Biochemist: The target is a DUF2384 domain-containing protein from Verrucomicrobiaceae: MDHWLEVLRHFGLKASAAAGSSFRQVREAMRLGVPRGAFEQLRADLGVSTEELAEILGIPTRTLARRTERFKPDESERLLRVGSVVAKAADVLEDPVAARRWMTQPKRALGGLTPLRCCDTEIGAREVEALLGRIEHGVFS

The starting nanobody, numbered sequentially along its chain, is: QVQLQESGGGLVQPGGSLRLSCAASGSTSDILFIGWYRQPPGKQREWVATINSLDRPAYADSVKGRFAISRDNAKNTVYLQMNDLKPEDTAVYYCNAALVARNSWGQGTQVTVSS

In silico complex, binder last:
């Protein structure tokens, strides 16, 4: 599974043969700013409130209200961080519904936090990815 | 280049229904998200609903369960079915299409919910 293709699909972005790779296309979207719809699709797919997702992305409520079209590059990078982890979860669990539930349920391995909440930092997102790697490899992880 | 034309607005009593249409023309295969925003009187424009290129809808909490977005790809048209309308739904409704580098907006259609 092409990880960046799954990230694009999660945000409703079409793969482009002209871009040469899904990674390049995601990188370009980050530079230009991801559309407001990407935030809303991620929120809907995860089943969380606007306030909760905005908090995880570090976007104040007043700032979010002004993002009617596109996010700034740094905000887009944080959106892509969460989207990347969700895409990894969907790949490992082979079920988008199971991935959504997994991302939003507390884990003892994460000190009682949800995987989604841990994505508020790069370090937390890496820990969630490591946990998914252990699940993917079963007894050896 | 994408051009958007809204229709279907009007005056309706509380509890009523309206169906808005947004006809898209031009480079419609380049659209990533298409949907609806609204601007209530004296307020800032706010997001209402979108549908992505995989036909997955998303809704603002204030309209979830009452509004339904759908797309007819053969007609390049997006619809917003608005049910159980309330006075707070009164606004100019704008169609918006997000492309890679830019957004396109329609001219808006007035929806007024008044007894």

Structural biologist: Every structure here, and every gain, loss or tie, is computed rather than measured.

Biochemist: What does R102Y do in the binder's CDR3?

Structural biologist: R102 hydrogen-bonds through its backbone to target R70. Predicted affinity rises with the replacement, and this design becomes the template. Tyrosine keeps that bond, while binder N103 gains one to R70 and binder D61 loses its salt bridge with target R43. Removing a positive charge near R70 may help.

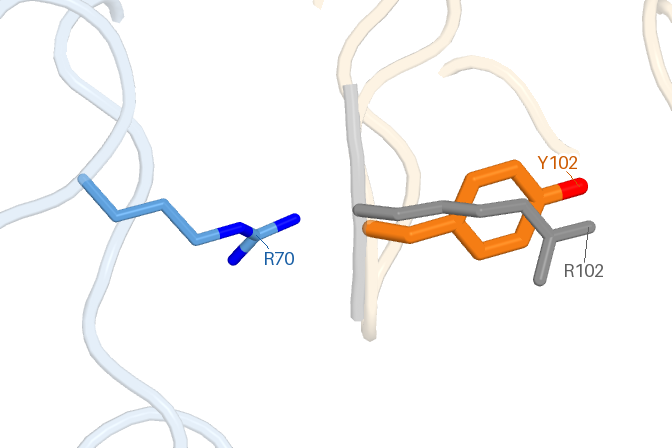
R102Y beside target R70, with the old side chain gray, the new one orange and target residues blue. In every panel, a dashed line is a polar contact in that particular model; the discussion ignores those that don't recur across predictions.

Biochemist: And T50Q, in CDR2?

Structural biologist: T50 only grazes G37, in a target helix. The design is predicted to bind better and is the new template. Glutamine lies against G37 and hydrogen-bonds to its backbone, with some reshuffling of nearby contacts. Glycine leaves the main chain exposed, and the longer amide probably reaches it where threonine falls short.

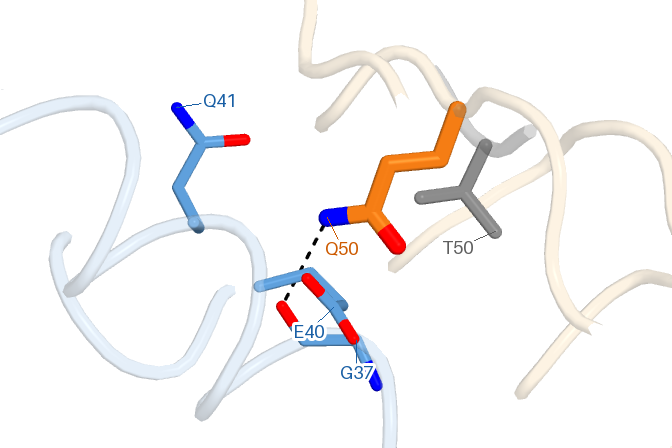
T50Q with target G37, E40 and Q41.

Biochemist: What about R56K, in the same loop?

Structural biologist: In the template, R56 forms a salt bridge with target D45. Predicted affinity hardly moves, so arginine stays. Lysine makes the same bridge, suggesting that either positive group serves, although the binder's CDR1 loses contacts with target G12 and K14.

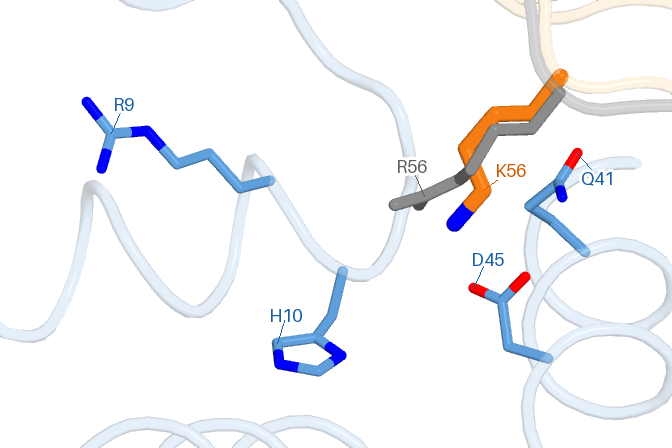
R56K with target R9, H10, Q41 and D45.

Biochemist: How does F33L fare in CDR1?

Structural biologist: The F33 ring rests against target F11, G12, P35, G37, A38 and Q41. This replacement is computed to be unfavorable and is dropped. Leucine holds on to G12 and G37 and picks up L13, but loses the rest. In this setting it seems to cover the patch less well than the broad ring.

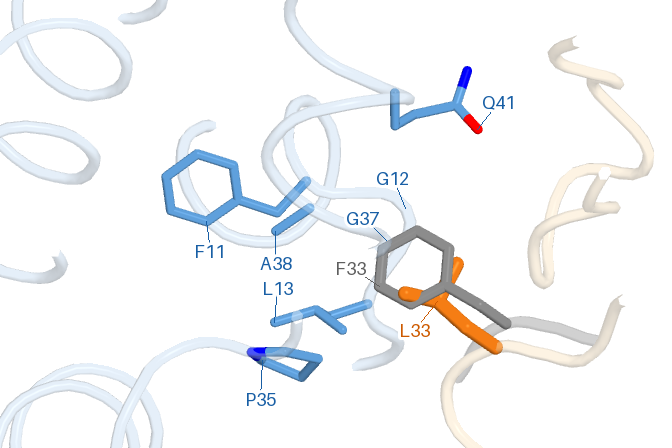
F33L with target F11, G12, L13, P35, G37, A38 and Q41.

Biochemist: What happens with S53A, in CDR2?

Structural biologist: Serine here just brushes target G12. The design is level with the template by the score and is not adopted. Alanine sits lightly against G12 and K14, so the hydroxyl appears to contribute little.

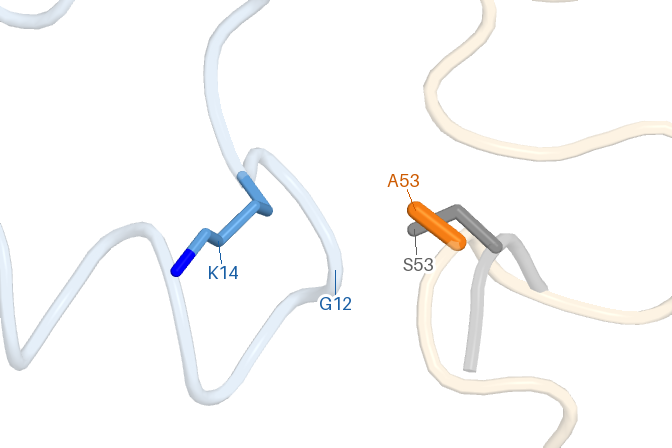
S53A with target G12 and K14.

Biochemist: And L54F next door?

Structural biologist: L54 leans on target R9. The design is predicted to bind about equally well, and leucine stays. Phenylalanine touches both R9 and G12, but binder L32 loses its own G12 contact, so the shifts may simply cancel.

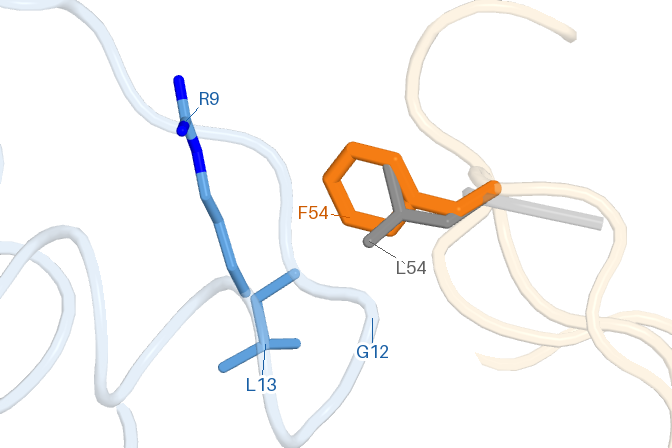
L54F with target R9, G12 and L13.

Biochemist: What does Y59G do, further along CDR2?

Structural biologist: Y59 hydrogen-bonds to target R43 through its backbone. The replacement is computed to be neutral, leaving the template as it is. Glycine makes the same bond, which presumably explains why the ring is dispensable.

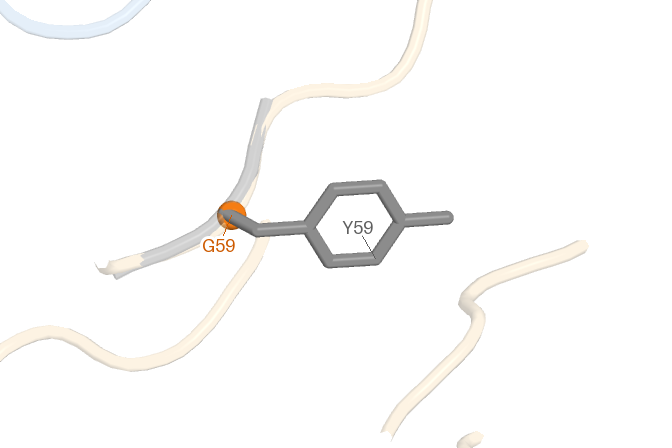
Y59G, with no target residue close enough to be drawn.

Biochemist: What about F33S?

Structural biologist: The template still has phenylalanine spread over the target patch around F11, P35 and G37. Predicted affinity falls sharply, and the design is set aside. Serine makes no lasting contact with the target. Together with the milder loss for leucine, this suggests that the position needs nonpolar bulk.

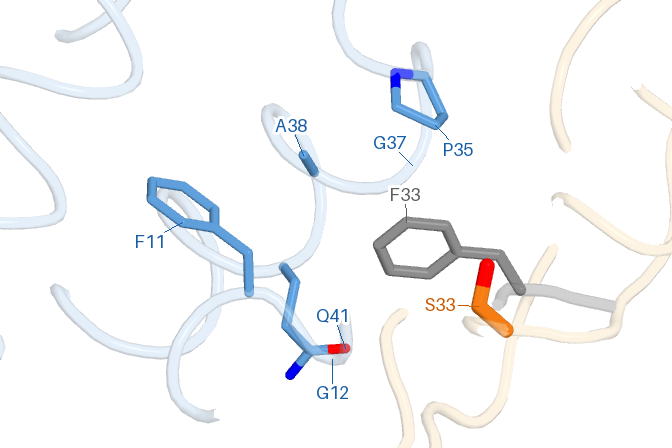
F33S with target F11, G12, P35, G37, A38 and Q41.

Biochemist: Suppose L32I, F33L, S53A and R56K go in together?

Structural biologist: Beforehand, binder L32 touches target G12 and L13, F33 covers its patch, S53 skims G12, and R56 pairs with D45. The combination is superior by the score, and all four replacements enter the template. I32 lies against L13 and K14 and forms a backbone-to-backbone hydrogen bond with K14. L33 touches L13 and G37, A53 meets K14, and K56 keeps the D45 bridge despite sitting near target R100. Elsewhere, binder Y37 gains contact with target R36, and binder V100 with target Q25.

Biochemist: How does that square with the single replacements?

Structural biologist: Alone, F33L is computed to be unfavorable and the two CDR2 replacements neutral. Isoleucine, branched close to the backbone, may settle CDR1 against the target loop in a way that suits L33. But L32I has no design of its own, so the credit belongs to the combination.

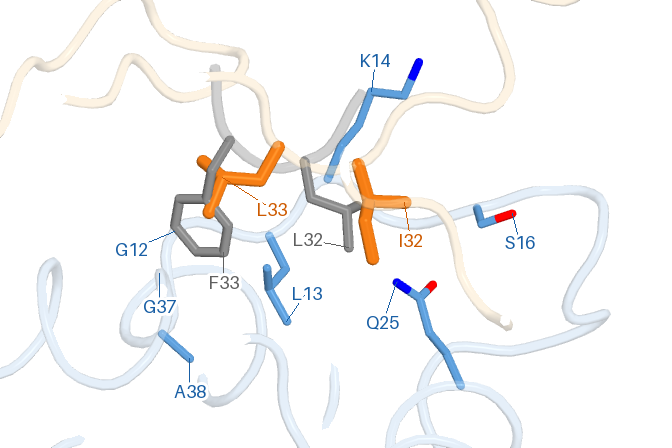
F33L and L32I with target G12, L13, K14, S16, Q25, G37 and A38.

Biochemist: What of I31L and I32L in CDR1, with A101F and N103R in CDR3?

Structural biologist: I31 has slight contact with target K14, and I32 holds L13 and K14. A101 grazes target L32 and R70, while N103 touches E69 and hydrogen-bonds to R70. The design is predicted to bind far worse and is discarded. It has no reliable modelled placement, so there are no new contacts to read. Crowding by phenylalanine or repulsion between arginine and R70 is conceivable, but no one replacement can be blamed.

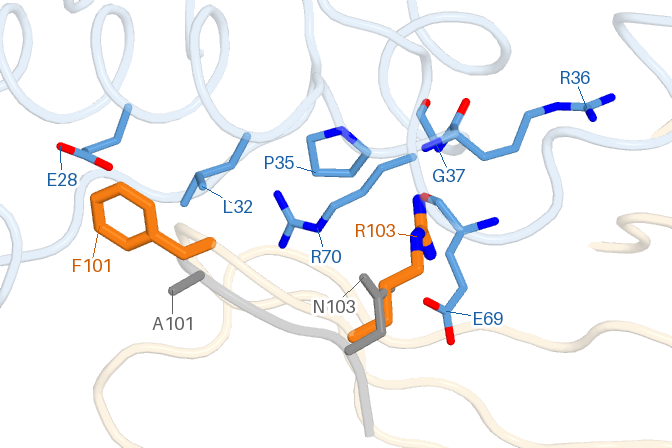
A101F and N103R, laid onto the template's pose, with target E28, L32, P35, R36, G37, E69 and R70.

Biochemist: And I32Y by itself?

Structural biologist: Isoleucine sits against target L13 and K14, with its backbone bonded to that of K14. The replacement is computed to be strongly unfavorable, so I32 stays. Tyrosine still touches both residues and hydrogen-bonds to the K14 backbone and to Q25, but the backbone-to-backbone bond goes, as does binder V100's contact with Q25. The larger ring may intrude between the binder loop and the target.

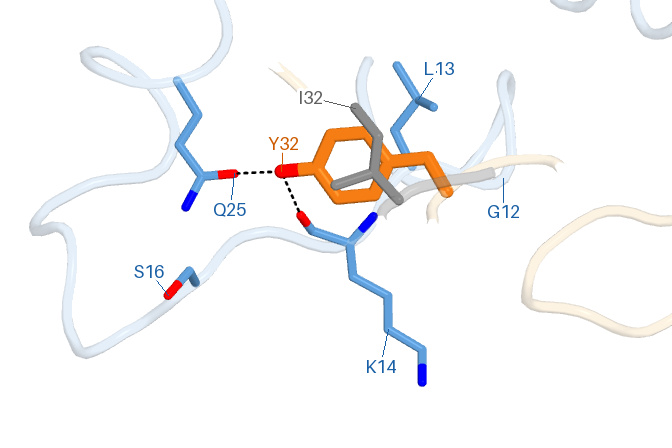
I32Y with target G12, L13, K14, S16 and Q25.

Biochemist: How about I32R?

Structural biologist: It replaces the same isoleucine on L13 and K14. Predicted affinity falls steeply, and the template is unchanged. Arginine keeps the backbone pairing and adds a bond to the K14 backbone, yet it leaves L13, and binder V100 loses target Q25 and E28. Both tyrosine and arginine disturb V100, so a compact nonpolar side chain probably matters more here than extra hydrogen bonds.

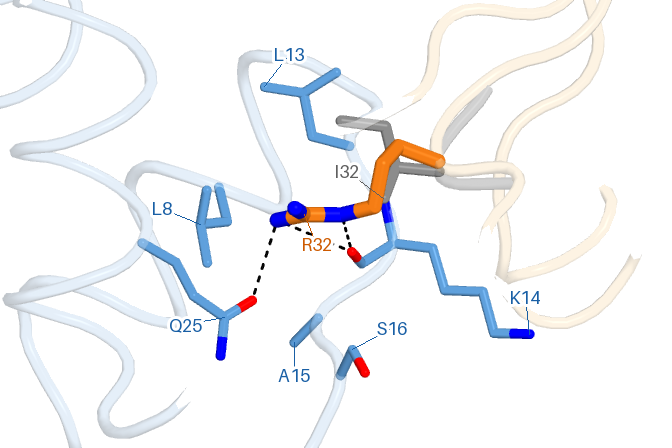
I32R with target L8, L13, K14, A15, S16 and Q25.

Biochemist: What does Y59T give?

Structural biologist: Y59 still has its backbone bond to target R43. The design ties with the template by the score, and tyrosine remains. Threonine only brushes R43, without that bond, so even the backbone contact looks inessential.

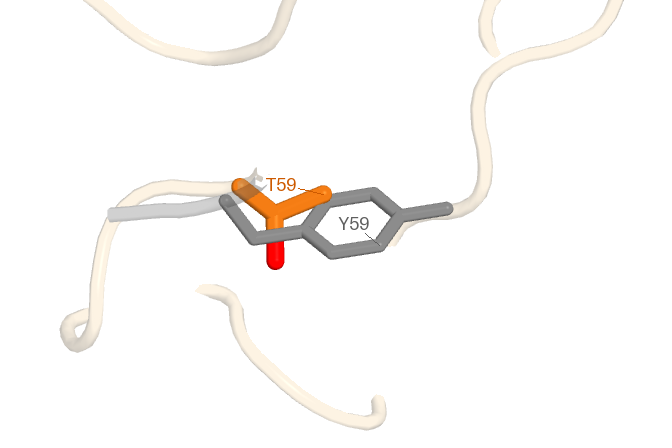
Y59T, with no target residue close enough to be drawn.

Biochemist: And S29E, in CDR1?

Structural biologist: The backbone of S29 hydrogen-bonds to target K14. Predicted affinity is essentially unchanged, and serine is retained. Glutamate keeps the bond but forms no salt bridge with the lysine, so its charge apparently goes unused.

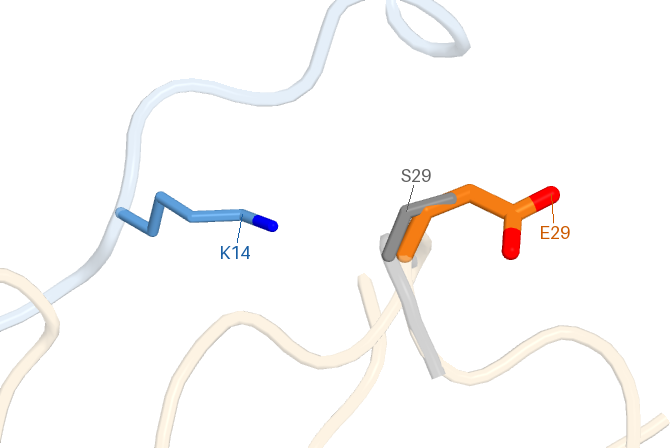
S29E with target K14.

Biochemist: What happens with V100K, in CDR3?

Structural biologist: Valine nestles against Q25 and E28 on a target helix, and its backbone bonds to R70. The design is predicted to bind much worse, so V100 stays. Lysine keeps the R70 bond, touches target L32 and forms a salt bridge with E28. However, Q25 is lost, binder I32 lets go of K14, and L33 leaves L13. The long charged chain seems to unseat CDR1, at a cost the bridge cannot repay.

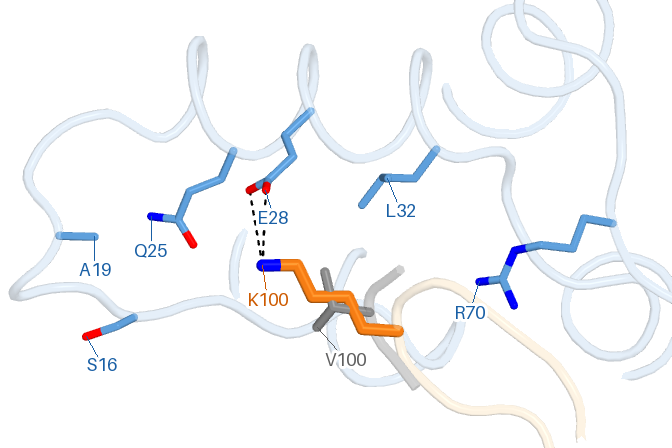
V100K with target S16, A19, Q25, E28, L32 and R70.

Biochemist: What about S29T, Y59L, A98L and N103R together?

Structural biologist: Binder S29 and Y59 make backbone bonds to target K14 and R43, respectively. In CDR3, A98 sits against P35, and N103 contacts E69 and R70. The design is far inferior by the score and is not kept. Again, no dependable arrangement of the complex emerges. Positions 29 and 59 tolerate other replacements, so suspicion falls on the bulk of L98 or the charge of R103. N103R appears in both designs that lack a clear placement, but never alone.

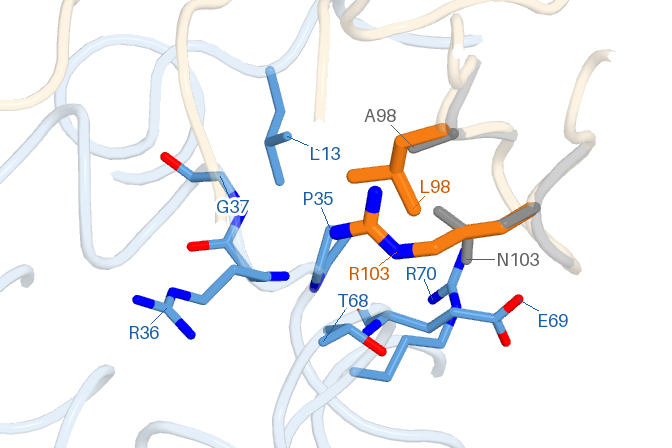
A98L and N103R, laid onto the template's pose, with target L13, P35, R36, G37, T68, E69 and R70.

Biochemist: Which design is best overall?

Structural biologist: It is the template carrying L32I, F33L, T50Q, S53A, R56K and R102Y. Its interface is modelled with confidence, and it is predicted to bind far better than the starting nanobody. Its sequence is: QVQLQESGGGLVQPGGSLRLSCAASGSTSDIILIGWYRQPPGKQREWVAQINALDKPAYADSVKGRFAISRDNAKNTVYLQMNDLKPEDTAVYYCNAALVAYNSWGQGTQVTVSS

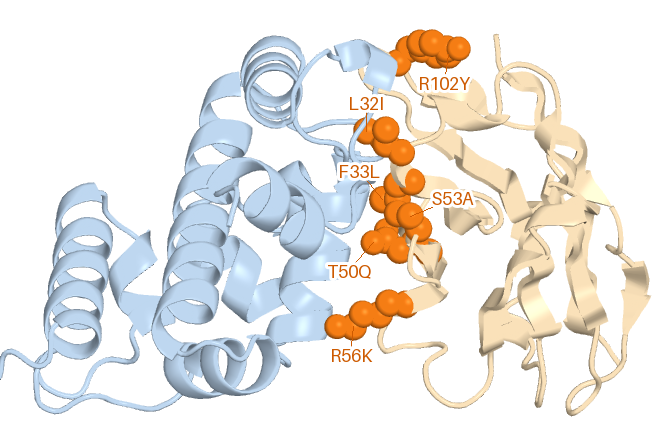
The final complex, with the target pale blue, the binder pale orange and side chains that differ from the start as orange spheres.

Biochemist: So what does this target want from a binder?

Structural biologist: The predictions favor compact nonpolar side chains at binder positions 32 and 100: isoleucine against the target's L13 and K14, and valine against Q25 and E28. Position 33 needs hydrophobic bulk near G37, with leucine succeeding only in the combination that includes I32. Glutamine at 50 reaches the G37 backbone and, in the final model, Q41. In CDR3, positions 99, 100 and 102 bond to R70 through their backbones, with tyrosine preferred over arginine at 102. Binder Y37, W47 and W105 add framework contacts, though their importance is untested.

Either arginine or lysine at 56 pairs with target D45, and positions 29, 53, 54 and 59 tolerate the replacements tried. The predictions argue against serine at 33, tyrosine or arginine at 32, and lysine at 100, and less certainly against enlarging residues 98, 101 and 103. A new hydrogen bond or salt bridge is not expected to help if it costs the close fit of neighboring loops.